The target is a bacterial alpha-amylase/branching enzyme C-terminal all beta domain-containing protein.

Target sequence: MDQSLKRFYDRLLGVLRDPILRAGTWQMLECVSAWEGNWTWDCFLAFAWQGSDGGRWLVTVNYAPNQSQCYVRLPFAELAGSQWRFQDHMTEVAYVRDGNDLQSRGLYMDVPAWNVSAFSITRN

Starting minibinder sequence: QKEIKMEVFALNKIFNILSNLGIKEAEKKKKKDDDDDEIIIEFDDNGFVVTIIIYYDDDGDIYLDLILRQGKLVKRIRFKLN

Predicted structure:
């Protein structure tokens, strides 16, 4: 197995094997076009997960061989009025997003081919 | 060759995600009759339905259709396995 593939699975499994997450609830999310003519929105899978501690998580997959974009529709309550921190556990980079935009449009994704993102989401 | 491996790699990523999200009450239904060229496997975890269809096309290529359904939300993805 390629070492980059092994590192990918090690990081992903490290996030997903958390017993608190595995005891929680999850759902598949709708991904929608980001602009008129955007066709790559249909290249995504997205899942939301809420751990037994109430933690909010988002996993997204671009399963296409191309750069892809979408908005991921989020199921979380009470996003408006706050800023939200999306900590990506696959890259250790964090993003801050406006809760009004998140509630009205969702989370904008623009990612390379085959990308997997695994976010924990906290009020910033 | 590498394109084929990347499709299988993407499929493996998705299966690993599904497996690790803690699908707890999967009900496996196998709907294969003795028909020869199509295998259908279905899991139903509390209203989230995963259907896997494995089949050959006329050229002898092997495909896997992954169908994920939750309520009215449906995602269908085709992977070439060879």
């Amino acid at each position: 197995m390629d070492q980059s593939l092994k590192r990918f699975y090690d990081r992903l499994l490290g996030v997903l094997r958390d017993p608190i997450l595995r005891a929680g609830t999850w759902q598949m999310l709708e991904c929608v076009s980001a602009w008129e003519g955007n066709w790559t929105w249909d290249c995504f899978l997205a899942f939301a997960w809420q751990g037994s501690d109430g933690g909010r998580w988002l996993v997204t997959v671009n399963y296409a061989p191309n750069q892809s974009q979408c908005y991921v529709r989020l199921p979380f309550a009470e996003l408006a009025g706050s800023q939200w921190r999306f900590q990506d556990h696959m890259t250790e980079v964090a993003y801050v997003r406006d809760g009004n935009d998140l509630q009205s449009r969702g989370l904008y994704m623009d990612v390379p081919a085959w990308n997997v993102s695994a976010f924990s989401i906290t009020r910033n | 060759q590498k394109e084929i491996k990347m499709e299988v790699f993407a499929l493996n990523k998705i299966f690993n995600i599904l497996s690790n999200l803690g699908i707890k009450e999967a009900e496996k239904k196998k709907k294969k009759d003795d028909d020869d060229d199509e295998i259908i496997i279905e899991f139903d975890d509390n209203g989230f339905v995963v259907t896997i269809i494995i089949y050959y096309d006329d050229d002898g290529d092997i495909y896997l259709d992954l169908i994920l359904r939750q309520g009215k939300l449906v995602k269908r993805i085709r992977f070439k396995l060879n």

Every structure and binding outcome described here was computed, and none was measured.

## Mutant 1: p.Gly22Ala

Introducing p.Gly22Ala into the binder greatly decreased its predicted affinity for the target. Gly22, in the loop after the first helix, had only grazed target Arg22, and the mutant could not be placed reliably. Glycine can adopt backbone angles that other residues disfavor, which this loop may have required.

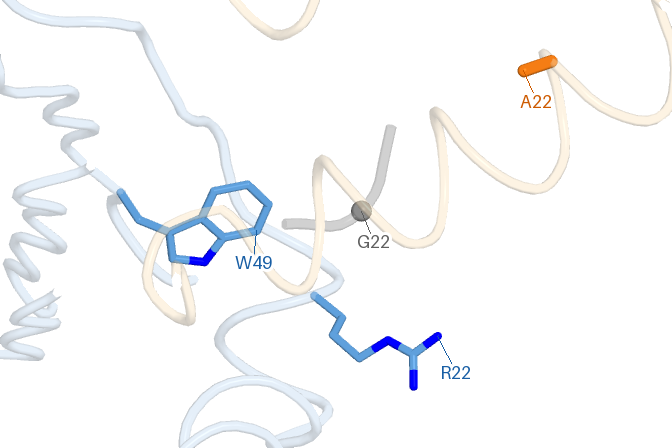
The p.Gly22Ala mutant overlaid on the earlier pose near target Arg22 and Trp49, with the old side chain gray, the new orange and target residues blue. In every panel, a dashed line is a polar contact in that particular model; a bond that most other predictions lack is treated as absent in the text.

## Mutant 2: p.Leu21Ile/p.Lys24Asn

The predicted effect of p.Leu21Ile/p.Lys24Asn was that binding became neither stronger nor weaker. In the first helix, Leu21 had rested against target Trp26, Phe47 and Trp49; isoleucine, which branches closer to the backbone, kept only the tryptophans. Loop position 24 made no lasting contact either way. The starting sequence remained the working design.

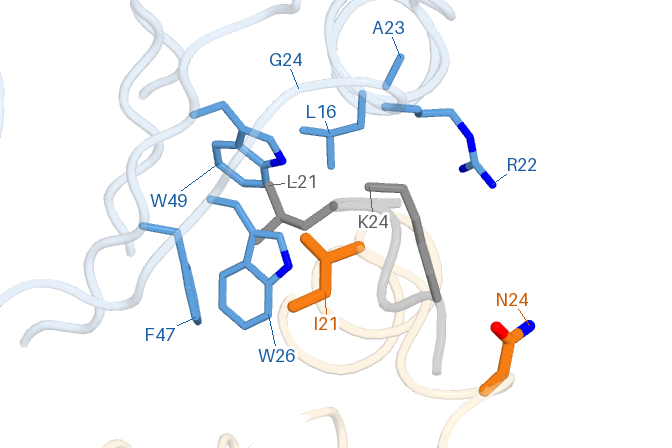
The p.Leu21Ile/p.Lys24Asn substitutions, with target residues including Trp26, Phe47 and Trp49.

## Mutant 3: p.Gly22Leu

In this model, p.Gly22Leu appeared to leave the binder much worse at binding the target. Again, a light touch on target Arg22 gave way to an uncertain placement. With both a small and a large side chain faring badly, the loop probably needed glycine itself.

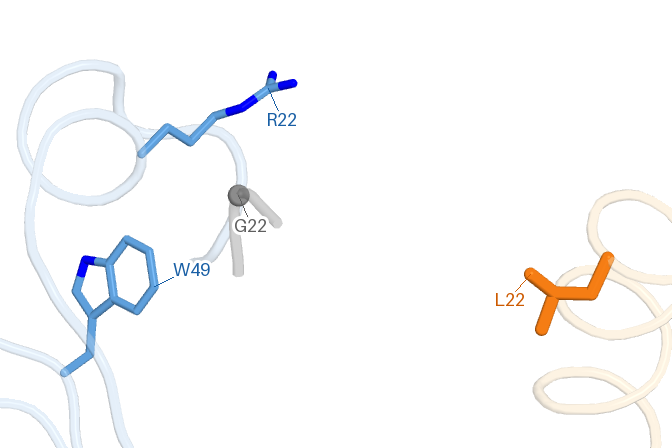
The p.Gly22Leu mutant overlaid on the earlier pose near target Arg22 and Trp49.

## Mutant 4: p.Lys13Glu/p.Lys75Arg

The p.Lys13Glu/p.Lys75Arg substitutions sharply reduced predicted affinity. Lys13, in the first helix, had contacted target Phe8 and hydrogen-bonded to the backbone of target Trp114. Lys75, in the fourth strand, had formed a salt bridge with target Asp42 and hydrogen bonds to target Tyr63 and the backbone of Asp42 and Phe44.

No dependable binding mode emerged. Glutamate cannot donate lysine's hydrogen bond, and arginine's broad tip may not have fitted the network around position 75, so either could have been responsible.

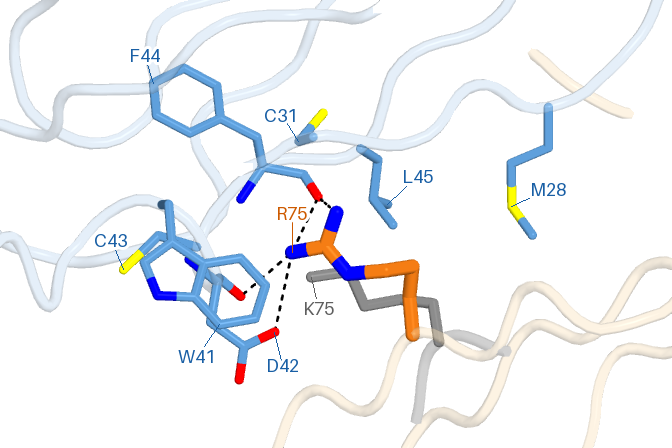
The p.Lys75Arg substitution, with target residues including Asp42, Phe44 and Leu45.

## Mutant 5: p.Leu73Phe

Introducing p.Leu73Phe greatly decreased the binder's predicted affinity. Leu73, in the fourth strand, had lain against target Met28, Leu29 and Glu30, whereas the mutant found no convincing position. A rigid aromatic ring may have been the wrong shape for this stretch of the target.

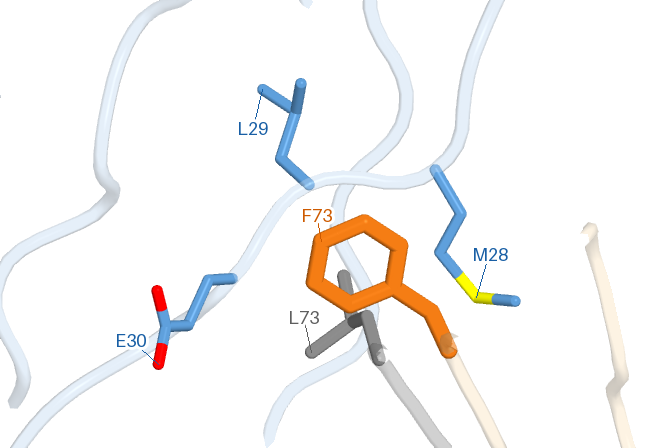
The p.Leu73Phe substitution beside target Met28, Leu29 and Glu30.

## Mutant 6: p.Phe9Met/p.Ile14Leu

The predicted effect of p.Phe9Met/p.Ile14Leu was that binding weakened. In the first helix, Phe9 had contacted target Leu5, and Ile14 target Leu45. Both replacements were hydrophobic, so shape may have mattered, but the modelled complex was too uncertain to show which change caused the loss.

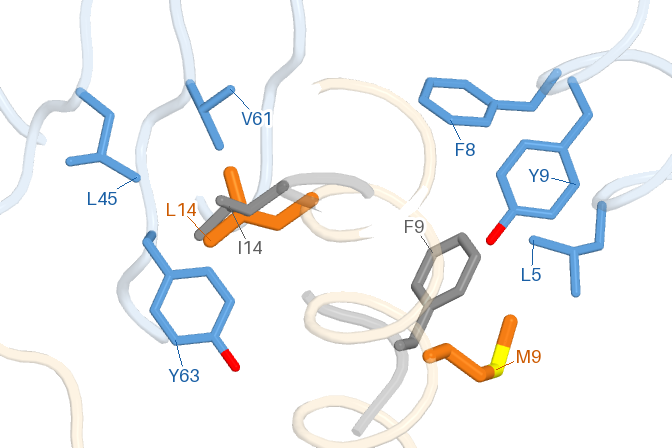
The p.Phe9Met/p.Ile14Leu substitutions, with target residues including Leu5, Leu45 and Val61.

## Mutant 7: p.Leu73Val/p.Lys75Pro

In this model, p.Leu73Val/p.Lys75Pro appeared to leave the binder far worse at binding. Its placement was again unreliable. Valine has less reach toward target Met28, while proline removes the amine that paired with target Asp42 and tends to disrupt strands. Either could have undermined the fourth strand's grip.

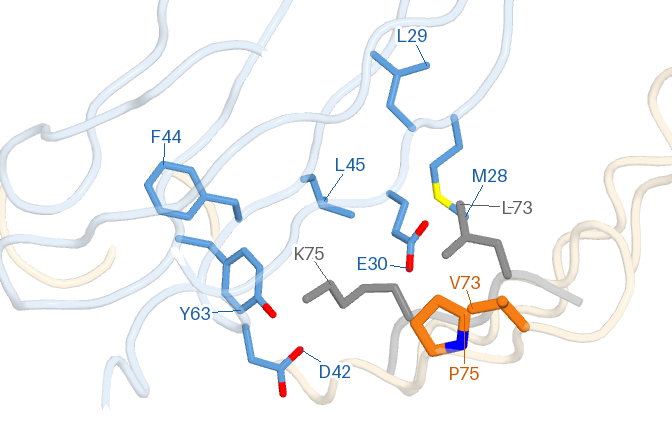
The p.Leu73Val/p.Lys75Pro mutant overlaid on the earlier pose, with target residues including Met28, Asp42 and Phe44.

## Mutant 8: p.Phe9Gln/p.Leu21Met

The p.Phe9Gln/p.Leu21Met substitutions greatly enhanced predicted affinity. Met21 kept leucine's contacts with target Trp26, Phe47 and Trp49 and added a backbone hydrogen bond to Trp26. Gln9 only brushed target Leu5 and Tyr9, while binder Lys13 gained packing and a backbone hydrogen bond with that tyrosine.

Flexible, sulfur-containing methionine often fits well among aromatic rings, and removing Phe9 may have let the helix settle differently. Neither substitution was tested alone, so the credit could not be divided. This mutant became the working design.

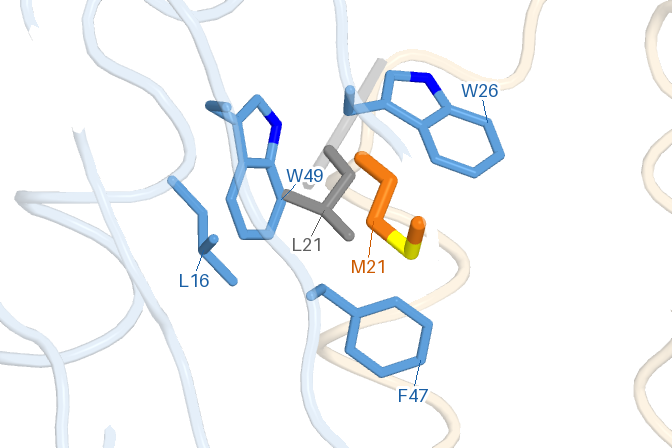
The p.Leu21Met substitution among target Leu16, Trp26, Phe47 and Trp49.

## Mutant 9: p.Met6Leu

Introducing p.Met6Leu greatly decreased predicted affinity. Both residues, early in the first helix, lay against target Trp114, so the contacts did not explain the loss. Unbranched methionine may simply have followed the ring's surface better.

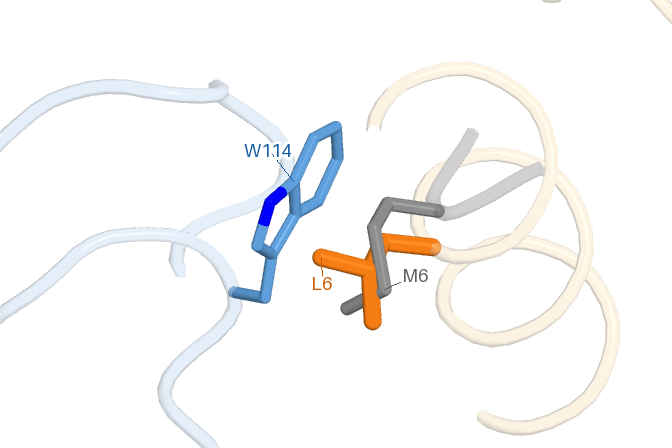
The p.Met6Leu substitution beside target Trp114.

## Mutant 10: p.Glu7Trp/p.Ala10Ile

The predicted effect of p.Glu7Trp/p.Ala10Ile was that binding became much weaker. Glu7 and Ala10, a helical turn apart, had both touched target Trp114, and the mutant had no trustworthy docking position. Enlarging both may have crowded a spot where the helix ran close to the target.

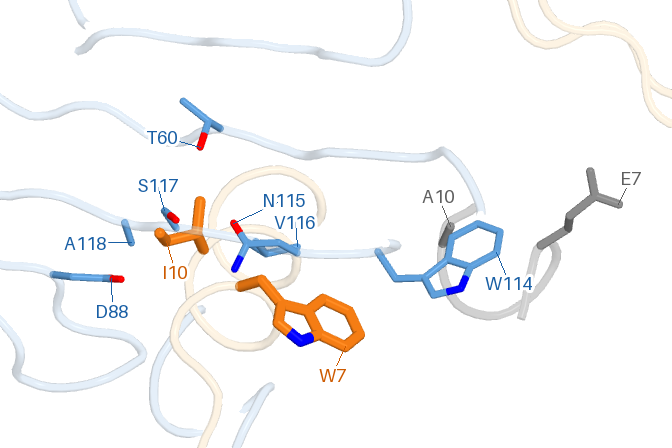
The p.Glu7Trp/p.Ala10Ile mutant overlaid on the earlier pose, with target residues including Trp114 and Val116.

## Mutant 11: p.Lys13Ala

In this model, p.Lys13Ala appeared to leave the binder better at binding the target. Lysine had contacted target Phe8 and Tyr9, whereas alanine sat against target Val116. Binder Lys5 gained a salt bridge with target Asp2, and binder Glu7 gained packing and a hydrogen bond with target Tyr63. Further along the helix, binder Asn16, Ile17 and Leu18 lost contacts with target Tyr9, Leu16 and Phe47, respectively.

A small, helix-favoring residue probably suited these nonpolar surroundings better than a long, charged one and let the helix reseat. The substitution joined the working design.

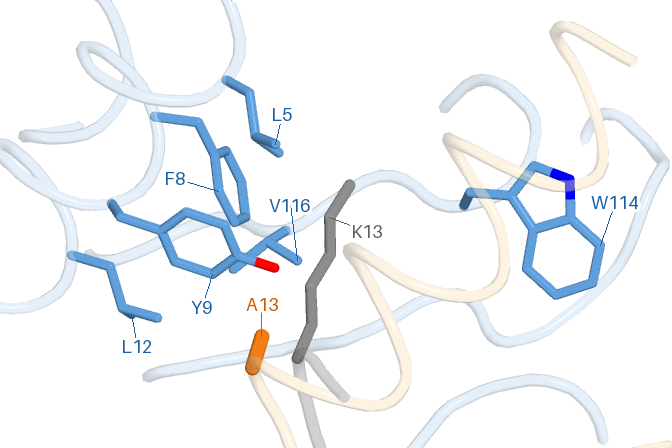
The p.Lys13Ala substitution, with target residues including Phe8, Tyr9 and Val116.

## Mutant 12: p.Ala10Ser/p.Ile17Met

The p.Ala10Ser/p.Ile17Met substitutions reduced predicted affinity. Ser10 kept alanine's contacts with target Tyr63 and Trp114 and added a hydrogen bond to the Trp114 backbone. Met17, like isoleucine, met target Phe47, Trp49 and Val59. The contacts therefore did not account for the decline, although serine's lower helix propensity or methionine's different shape might have.

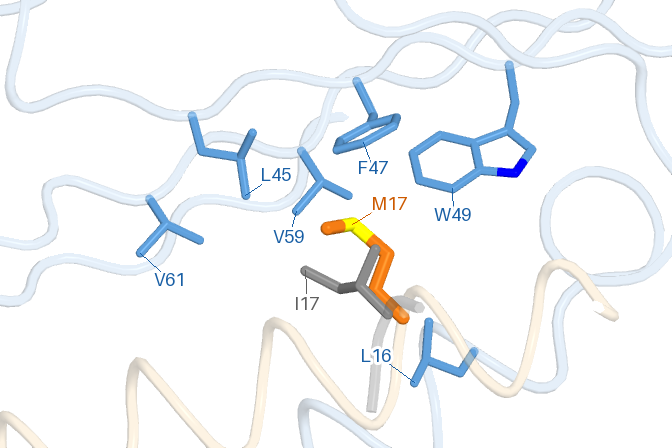
The p.Ile17Met substitution, with target residues including Phe47, Trp49 and Val59.

## Mutant 13: p.Gln9Asn/p.Ile77Glu

Introducing p.Gln9Asn/p.Ile77Glu greatly decreased predicted affinity. In the working design, Gln9 rested on target Leu5 and Phe8, and Ile77, in the fourth strand, on target Tyr63. The mutant's position could not be established. Asparagine is shorter and less suited to helices, and glutamate put a charge at a nonpolar contact; either could have hurt.

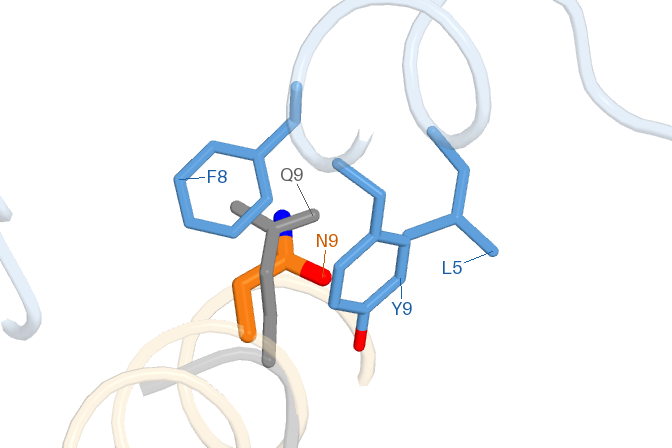
The p.Gln9Asn substitution near target Leu5, Phe8 and Tyr9.

## Mutant 14: p.Lys24Asn/p.Asn46Gln

The expected effect of p.Lys24Asn/p.Asn46Gln was little change in binding. Neither loop position engaged the target consistently before or after, which probably explained why exchanging polar residues was tolerated. The working design stayed as it was.

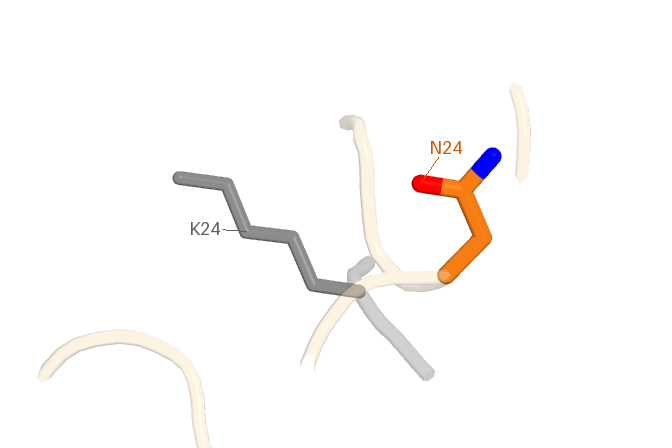
The p.Lys24Asn substitution, with no target residue close enough to draw.

## Mutant 15: p.Glu7Lys

In this model, p.Glu7Lys appeared to leave the binder worse at binding. Lysine still lay against target Tyr63 and Trp114 but lacked glutamate's hydrogen bond to the tyrosine. A carboxylate readily accepts a bond from a hydroxyl, and new packing by binder Ala13 and Ile77 apparently did not make up for losing it.

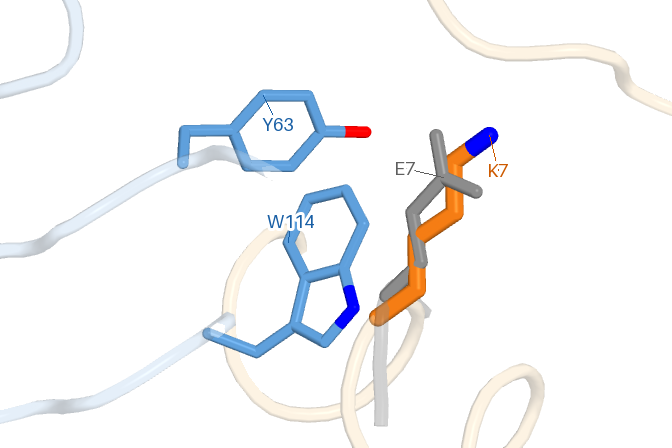
The p.Glu7Lys substitution beside target Tyr63 and Trp114.

## Mutant 16: p.Glu7Leu/p.Asn16Leu

The p.Glu7Leu/p.Asn16Leu substitutions strongly reduced predicted affinity. Leu7 kept target Trp114 but lost both packing and hydrogen bonding with target Tyr63, which binder Leu11 also stopped touching. In the same helix, Asn16 had merely skimmed the target, whereas its replacement packed against target Tyr9 and Leu13. The result for p.Glu7Lys made position 7 a suspect, though position 16 could have contributed.

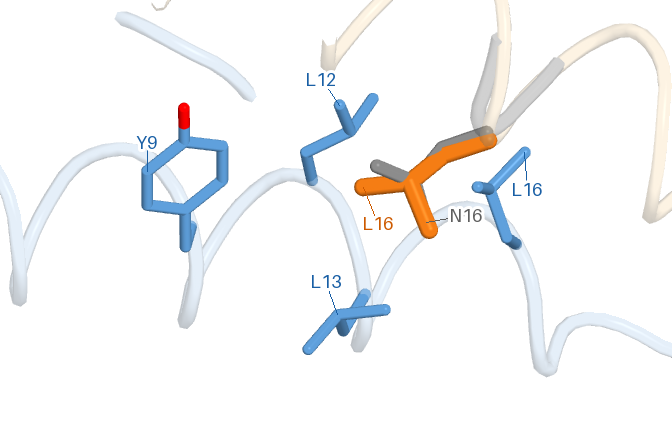
The p.Asn16Leu substitution near target Tyr9, Leu12, Leu13 and Leu16.

## Mutant 17: p.Arg78His

Introducing p.Arg78His left predicted affinity essentially unchanged. Both residues, in the fourth strand, made only glancing contact with target Tyr63, suggesting a peripheral position. Binder Ile77 gained a contact with target Leu45 to no evident benefit, and the substitution was not kept.

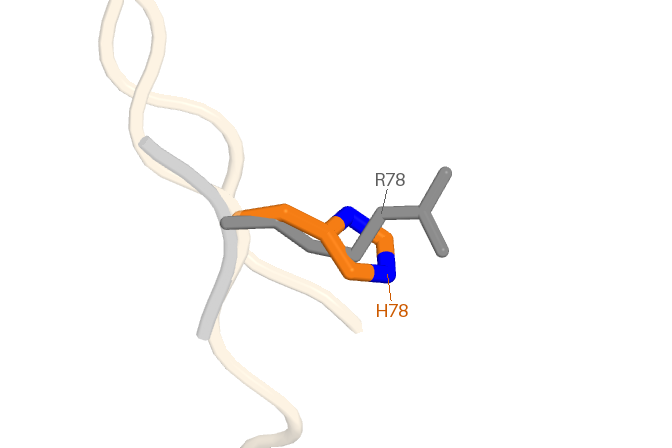
The p.Arg78His substitution, with no target residue near enough to show.

## Mutant 18: p.Asn16Met

The computed effect of p.Asn16Met was that binding stayed about the same. Methionine packed against target Tyr9, Leu12, Leu13 and Leu16, where asparagine had only skimmed the three leucines. Extra hydrophobic contact here apparently offered no net advantage, and the working design retained Asn16.

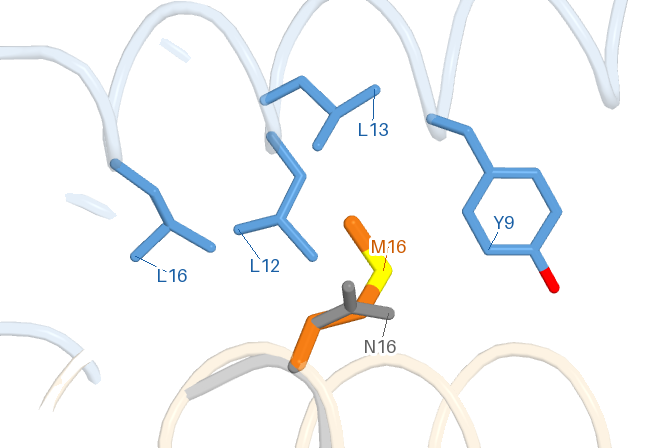
The p.Asn16Met substitution beside target Tyr9, Leu12, Leu13 and Leu16.

## Mutant 19: p.Phe48Leu

In this model, p.Phe48Leu appeared to leave the binder worse at binding. Both residues, in the second strand, touched target Trp26 and Met28, and binder Asn46 gained a contact with Trp26. The contacts gave no clear explanation, but a flat aromatic ring may have covered this patch better than leucine.

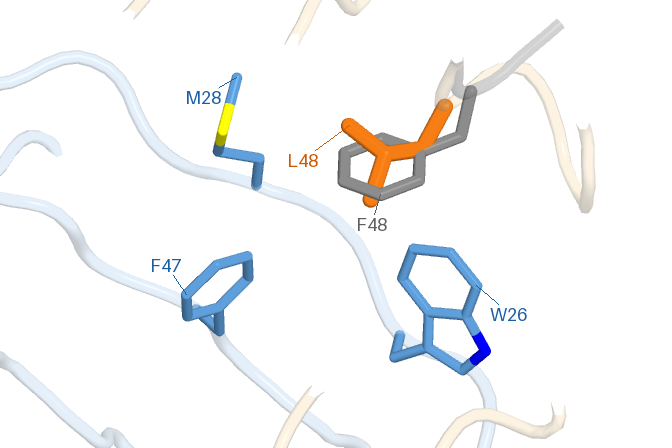
The p.Phe48Leu substitution near target Trp26, Met28 and Phe47.

## What the predictions favored

The best design carried p.Phe9Gln/p.Lys13Ala/p.Leu21Met. It had a confidently modelled interface and was predicted to bind far better than the starting design.

Final sequence: QKEIKMEVQALNAIFNILSNMGIKEAEKKKKKDDDDDEIIIEFDDNGFVVTIIIYYDDDGDIYLDLILRQGKLVKRIRFKLN

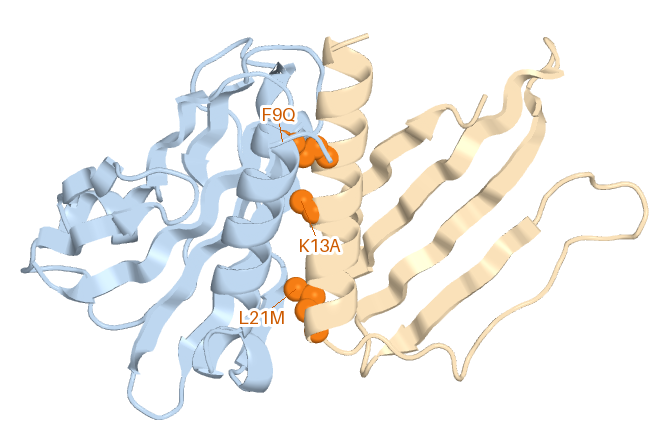
The final complex, with the target pale blue, the binder pale orange and side chains that differ from the start shown as orange spheres.

Along the binder's first helix, the predictions favored well-shaped hydrophobic residues: Met6 against target Trp114, Ile14 against target Leu45, Val61 and Tyr63, and Ile17 and Met21 against the patch formed by target Phe47 and Trp49. They favored small alanines at binder positions 10 and 13, Gln9 in combination with Met21, and a hydrogen-bond acceptor, Glu7, facing target Tyr63.

In the binder's sheet, they favored aromatic Phe48 and aliphatic Leu73 around target Met28, Lys75 paired with target Asp42, and nonpolar Ile77 on target Tyr63. Support for Ala10, Ile14, Ile17, Lys75 and Ile77 was less direct, because these changed only in double mutants.

Binder positions 16, 24, 46 and 78 tolerated some change without predicted gain. The predictions argued against replacing binder Gly22, giving up Glu7's hydrogen bond, adding bulk at both positions 7 and 10, or treating hydrophobic residues as interchangeable at positions 6, 48 and 73.